The starting design was a 63-residue minibinder with two helices joined by a loop, and it had no well-defined predicted position on its target, a bacterial DUF4102 domain-containing protein. Every structure and outcome that follows was computed by modelling the complex, and none was measured.

Target sequence: MRKVINGKTYRTHTAQLIVTLPSPFPKTDNKWHETRLYRNQRGAYFLAGEGGASSRWAKITPSGAIAGEGIEPISKDEALAYAKYAGLSLNRFARAGFEPVEGH

Starting binder sequence: MSEEEEDLEEIFRALVSIHISRIRRIINNIKDEEIRFEEIIKELRKLEDVIEYFKKQLKKLLQ

Each round made several replacements in the running best, which at first was the starting design. Replacements always refer to binder residues.

Round 1 made E38→A, R45→F, E48→G and D49→E, all in helix 2. Basically, they pushed predicted binding nowhere. Three charged side chains disappeared and an aromatic ring arrived, but the binder still had no settled position, so there were no contacts to interpret. The starting design stayed.

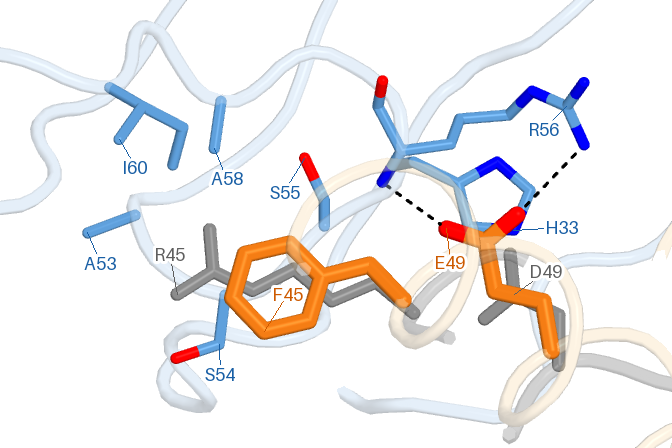
Binder replacements R45→F and D49→E with target H33, A53 to R56, A58 and I60, showing old side chains in gray, new ones in orange and target residues in blue. These views use one predicted model apiece and draw its polar contacts as dashes; the discussion ignores those that don't recur across predictions.

Round 2 combined L15→F in helix 1 with E43→A and E48→Q in helix 2. According to the structural model, these decreased binding. The set enlarged a hydrophobic side chain and removed two negative charges, but neither design docked convincingly, so contacts could not explain the decline. It was discarded.

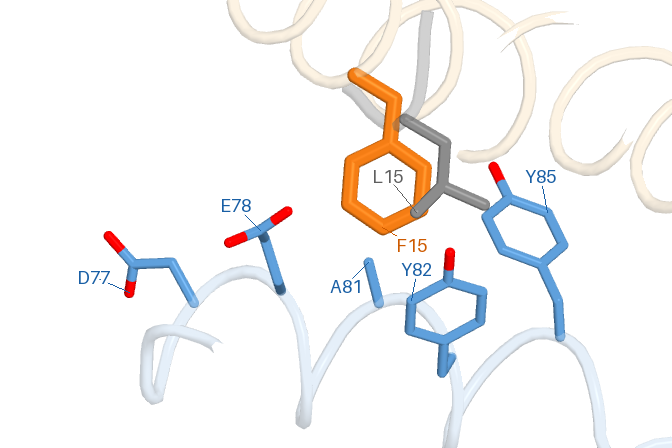
Binder L15→F with target D77, E78, A81, Y82 and Y85.

In round 3, when L15→R in helix 1 and E38→K, K42→E and K46→H in helix 2 were introduced, the modelled complex was weaker. A hydrophobic position became charged and two charges were reversed. With the placement still uncertain, no cause could be identified, and the starting design remained.

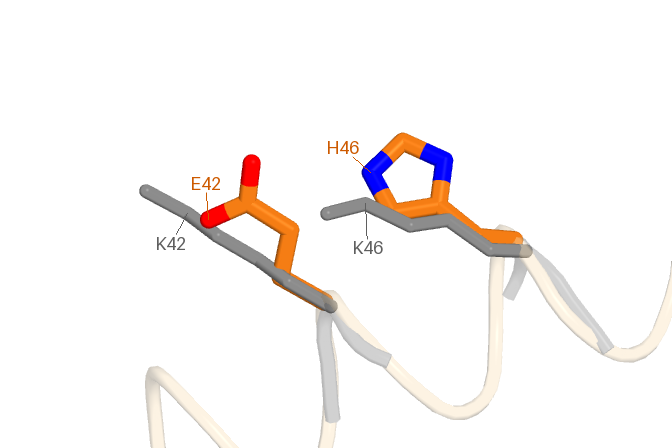
Binder K46→H and K42→E, with the old binder laid onto the new pose and no target residue near enough to draw.

For round 4, our model suggested that E38→V, K42→M and E48→D left recognition of the target about the same. Contacts did emerge along helix 2: V38 lay against target I60, M42 against target R56, A58 and I60, and D48 grazed target F25 and K31. Nonpolar side chains are natural partners for an exposed isoleucine, but the set brought no clear gain and was not kept.

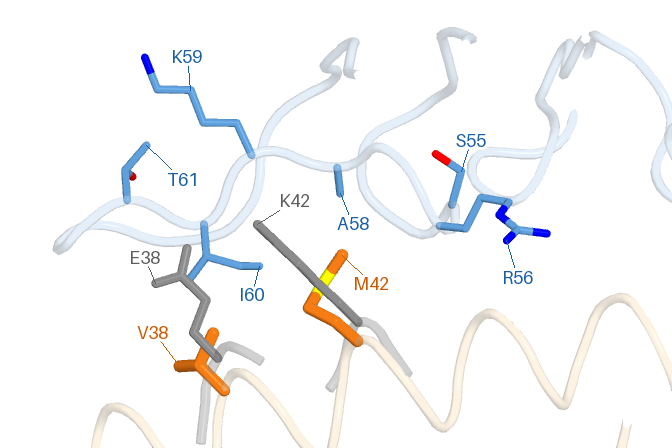
Binder K42→M and E38→V with target S55, R56 and A58 to T61.

Round 5 brought H19→M in helix 1 and K42→Y, E48→S and D49→N in helix 2, which together were likely a setback. Three charged side chains became neutral, and the binder was as poorly placed as before, leaving no contacts to account for the result. The starting design was still the running best.

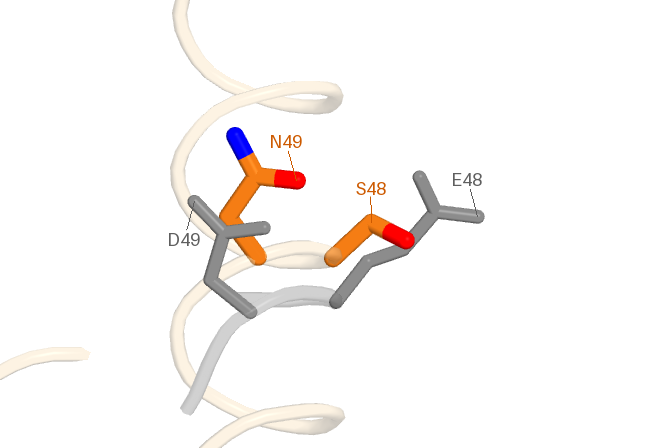
Binder D49→N and E48→S, with the old binder laid onto the new pose and no target residue within drawing range.

Consider round 6, where F37→R, R45→F and Q57→I in helix 2 greatly improved predicted binding. The binder now had a defined position. F45 rested on target S54, S55, A58 and I60, I57 met target Y85, and R37 made no lasting contact. Two nonpolar anchors far apart on one helix plausibly held it in place. R45→F had not sufficed among the replacements of round 1, so the credit belonged to the set, which became the running best.

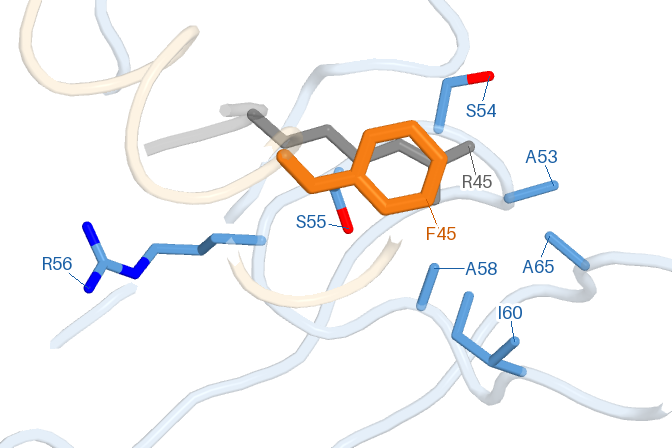
Binder R45→F with target A53 to R56, A58, I60 and A65.

Round 7 made I11→T in helix 1 and V50→L and K56→Q in helix 2. Basically, they pushed predicted binding downward. T11 kept target A81 and K84 and added Y85. L50 exchanged a faint touch on target Y82 for packing and a backbone hydrogen bond with Y85, while Q56 stayed against target P24 and hydrogen-bonded to its backbone.

Elsewhere, binder L15 reached target Y85 and binder H19 bonded to target Y82. However, binder I41 and F45 lost target I60, and target R56 lost its salt bridge to binder D49 while gaining a like-charged neighbour in binder K46. Those costs may have outweighed the gains, and the round 6 design stayed.

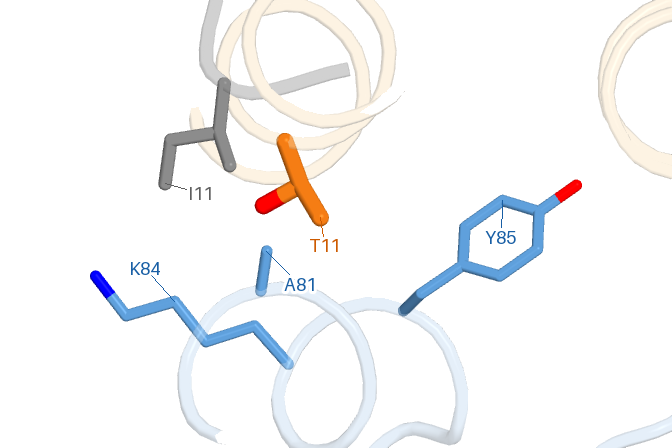
Binder I11→T with target A81, K84 and Y85.

Round 8 paired F12→V in helix 1 with E52→V and Y53→G in helix 2. According to the structural model, they sharply decreased binding, and the binder lost its defined position. F12 had covered target A81, Y82 and Y85, and E52 had lain against target P24 and F25. Y53 had touched target P24, Y82 and Y85 and hydrogen-bonded to the backbone of target P22. Removing both rings at once perhaps left the target's tyrosines with too little cover. The set was dropped.

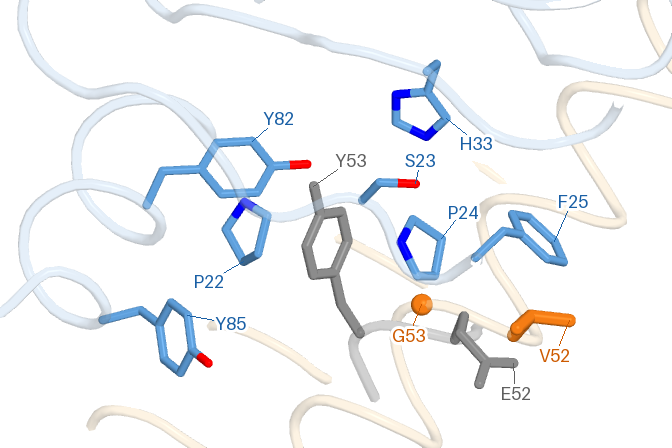
Binder Y53→G and E52→V with target P22 to F25, H33, Y82 and Y85.

In round 9, when F45→W, Y53→G, K56→Q and K59→A were introduced in helix 2, the predicted complex was far weaker and no longer reliably docked. K59 had made no steady contact, but Y53 and K56 had both met target P24. Tryptophan may have been too large for the site F45 occupied by target S54, S55 and A58, although no variant tested it alone. Nothing was carried forward.

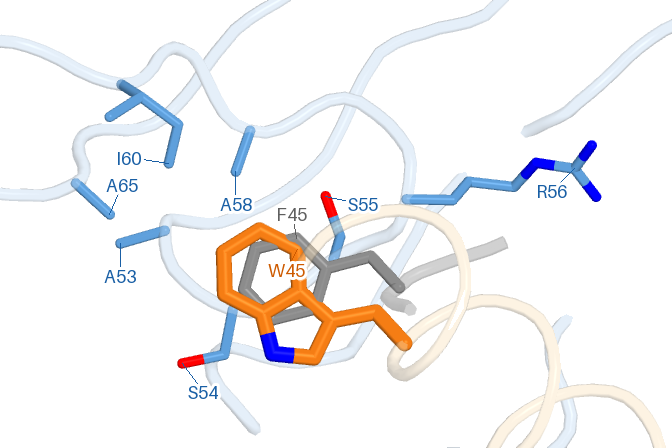
Binder F45→W with target A53 to R56, A58, I60 and A65.

For round 10, our model suggested that L8→Y and F12→W in helix 1, with K46→S in helix 2, severely hindered recognition. No dependable placement remained. L8 had rested on target K84 and Y85, and F12 on target A81, Y82 and Y85, so bulkier rings may have crowded that helix. Serine also could not reproduce the salt bridge from K46 to target E72. The running best was unchanged.

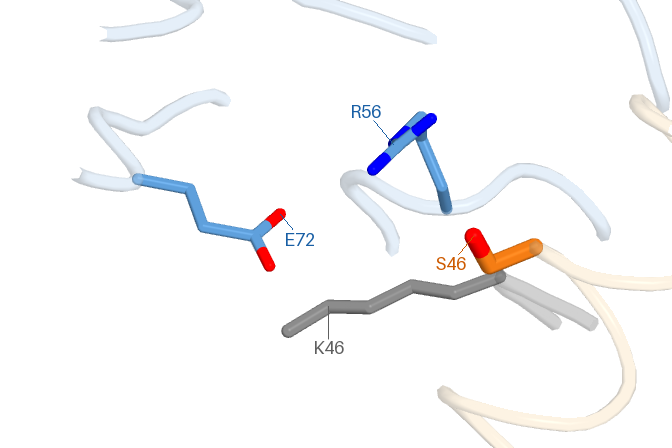
Binder K46→S with target R56 and E72.

Round 11 brought L8→Y and R22→V in helix 1 and E52→R in helix 2, which were likely a major setback. The binder shifted, Y8 lost the contacts leucine had made, and V22 gave up the salt bridge to target E78. R52 still lay against target P24 and F25 but put a positive charge near target K31, and binder Y53 slipped off P24. Poorer charge matching probably contributed, and the set was discarded.

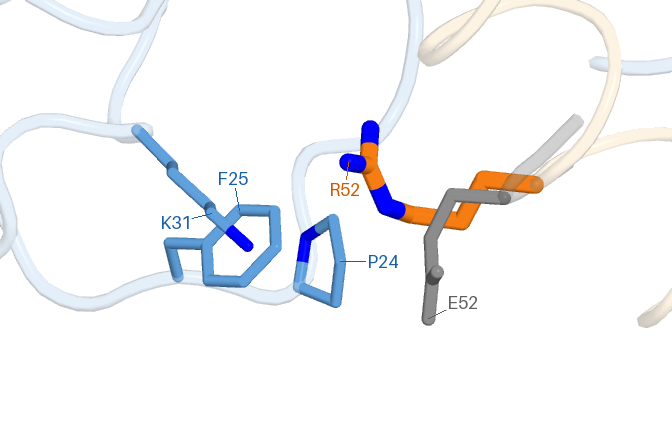
Binder E52→R with target P24, F25 and K31.

Consider round 12, where E6→R, I11→T and A14→K in helix 1, with Y53→G in helix 2, improved predicted binding. Position 6 remained out of contact, K14 brushed target D77 and A81, and T11 again added target Y85. G53 kept only a light touch on target P24 and Y85. As in round 7, binder L15 gained target Y85 and binder H19 bonded to target Y82, while binder F45 left target I60 and the charge pairing around target R56 worsened.

Y53 was thus dispensable here, perhaps because F12 and F45 were intact, unlike in rounds 8 and 9, and helix 1 engaged the tyrosines more fully. This design became the running best.

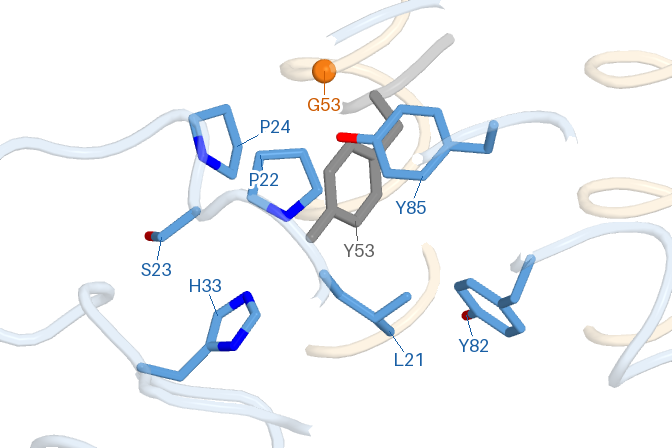
Binder Y53→G with target L21 to P24, H33, Y82 and Y85.

Round 13 made E4→I in helix 1 and I41→N and F54→Y in helix 2. Basically, they pushed predicted binding steeply downward. Position 4 lost its slight contact with target L88, as binder L8 lost its firmer one, and N41 only skimmed target I60, like the isoleucine before it. Y54 traded packing against target Y85 for a backbone hydrogen bond. Binder V50 also bonded to Y85 and F45 regained target I60, so the contacts did not fully explain so large a fall. The round 12 design stayed.

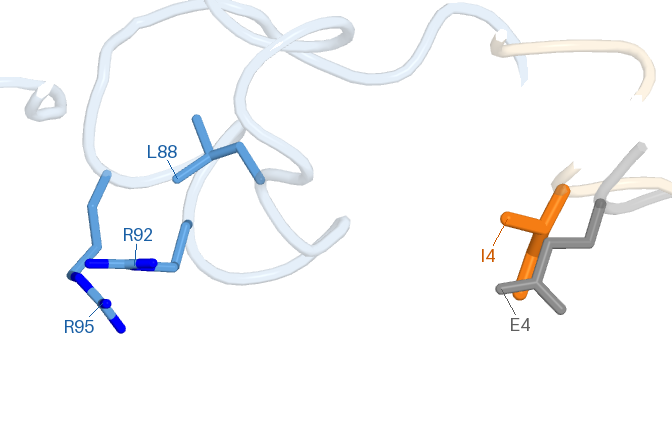
Binder E4→I with target L88, R92 and R95.

Round 14 combined D32→S in the loop with F45→Y and F54→Y in helix 2. According to the structural model, they greatly decreased binding and left the binder without a settled position. D32 had made no steady contact, whereas F45 had lain on target S54, S55 and A58, and F54 on target Y85. Each tyrosine added a hydroxyl, which can be costly to bury without a partner. The set was rejected.

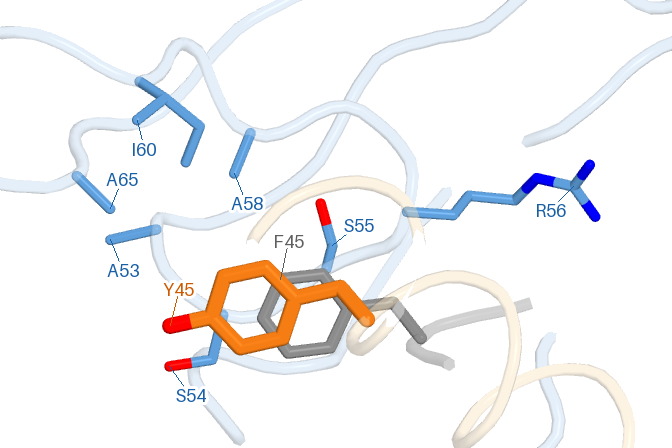
Binder F45→Y with target A53 to R56, A58, I60 and A65.

In round 15, when E4→A and R13→S in helix 1 and E38→A in helix 2 were introduced, the predicted complex was much tighter. A4 gave up a marginal contact with target L88, position 13 stayed off the target, and A38 met target I60 just as glutamate had. Binder H19 now also packed against target Y82. Removing a charge beside an isoleucine may have helped, though these modest contact changes hardly explained the size of the gain. This became the running best.

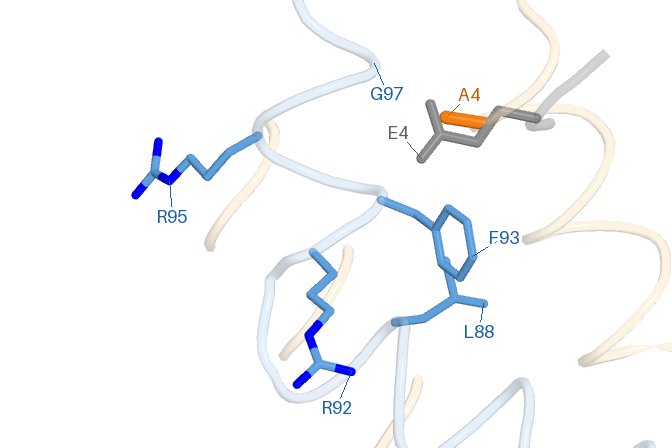
Binder E4→A with target L88, R92, F93, R95 and G97.

For round 16, our model suggested that L15→E and I18→V in helix 1, with E34→N and E43→V in helix 2, strongly hindered recognition. The defined placement vanished. L15 had nestled among target A81, Y82 and Y85, an unfavourable setting for a carboxylate, and I18 had leaned on target E78. E34 had only grazed target P62. Any relief from removing E43, which sat near the like-charged target E72, did not rescue the set, and it was dropped.

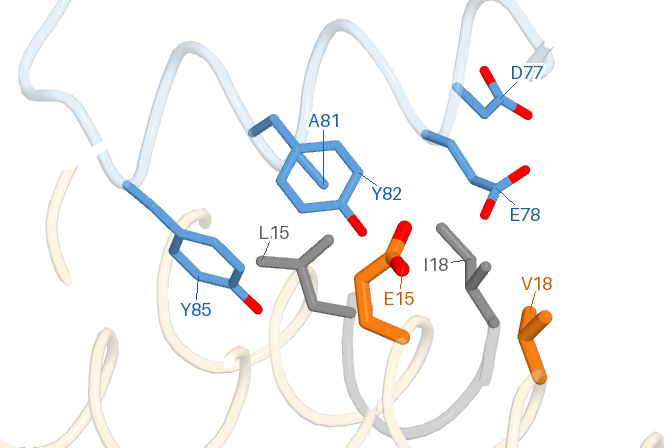
Binder L15→E and I18→V with target D77, E78, A81, Y82 and Y85.

Round 17 brought I18→R in helix 1 and E48→I and L61→H in helix 2, which were likely a large setback. R18 kept target E78 and added a salt bridge to D77. I48, however, lost the salt bridge to target K31 and merely brushed F25, while H61 lost the nonpolar contact with target F98. Binder L8 and H19 also lost packing against target L88 and Y82. New salt bridges from binder D7 to target K84 and binder D49 to target R56 apparently could not compensate. The round 15 design stayed.

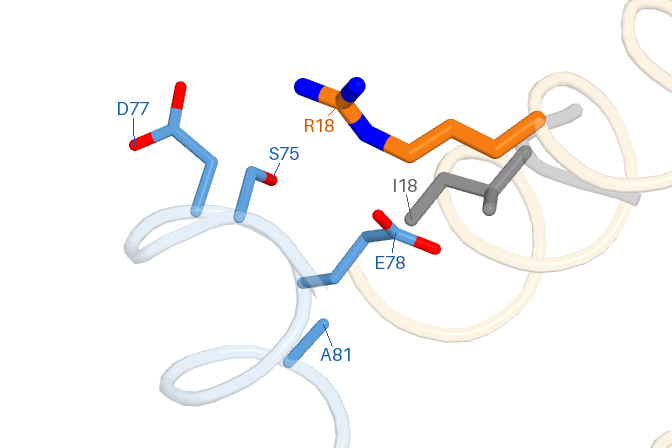
Binder I18→R with target S75, D77, E78 and A81.

Consider round 18, where E34→L, F54→Y, K56→Y and L62→I in helix 2 greatly worsened predicted binding. Neither L34 nor I62 made steady contact. Y56 stayed on target P24, and Y54 stayed on target Y85 while adding a backbone hydrogen bond. Binder H19 and D49 lost packing against target Y82 and P24, but other contacts were gained, so the cause was unclear. Every set containing F54→Y had fared much worse, though it was never tested alone. This one was also discarded.

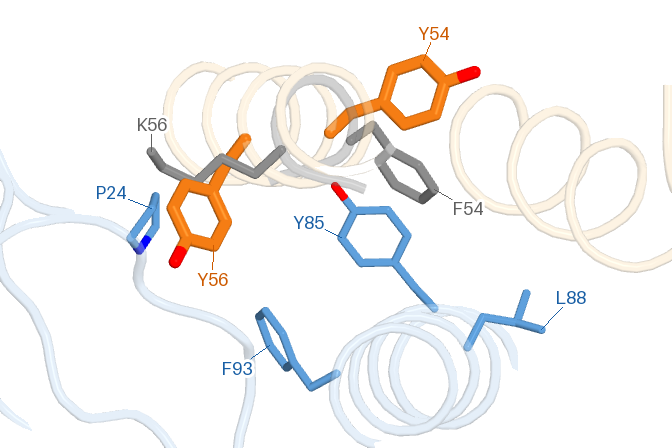
Binder F54→Y and K56→Y with target P24, Y85, L88 and F93.

The best design overall was that of round 15, with a confidently modelled interface and far better predicted binding than the start. It carried F37→R, R45→F and Q57→I from round 6, E6→R, I11→T, A14→K and Y53→G from round 12, and E4→A, R13→S and E38→A from round 15.

Final binder sequence: MSEAERDLEETFSKLVSIHISRIRRIINNIKDEEIRRAEIIKELFKLEDVIEGFKKILKKLLQ

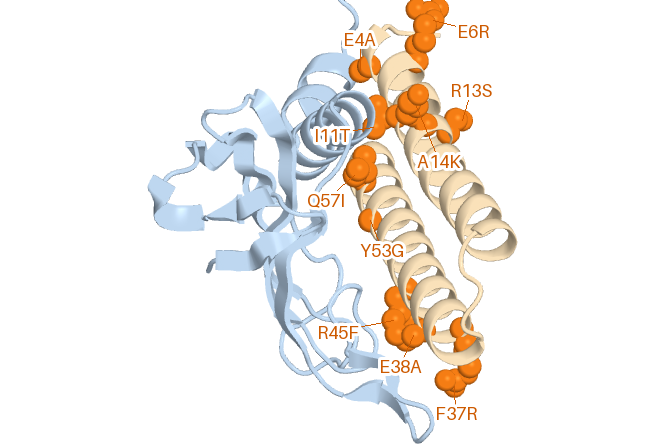
The final complex, with the target in pale blue, the binder in pale orange and side chains that differ from the start as orange spheres.

For this target, the predictions favored mostly nonpolar cover over the helical surface formed by A81, Y82, Y85 and L88. Binder L8, T11, L15, V50, F54 and I57 supplied it, with H19 hydrogen-bonding to target Y82 and L61 reaching target F98. A second patch, target S54, S55, A58 and I60, suited phenylalanine at binder position 45, with A38, I41 and K42 against I60. Binder D49, E52 and K56 bordered target P24, and D49 also hydrogen-bonded to target H33.

Around these patches, the predictions favored complementary charges: binder R22 with target E72 and E78, binder K46 with target E72, and binder E48 with target K31. They disfavored sets that put tyrosine at binder position 8 or 54, replaced F12, enlarged F45, charged position 15, made position 61 polar or removed those salt bridges. Because replacements always came in groups, these preferences remained inferences, and an added hydrogen bond or salt bridge was no guarantee of better predicted binding.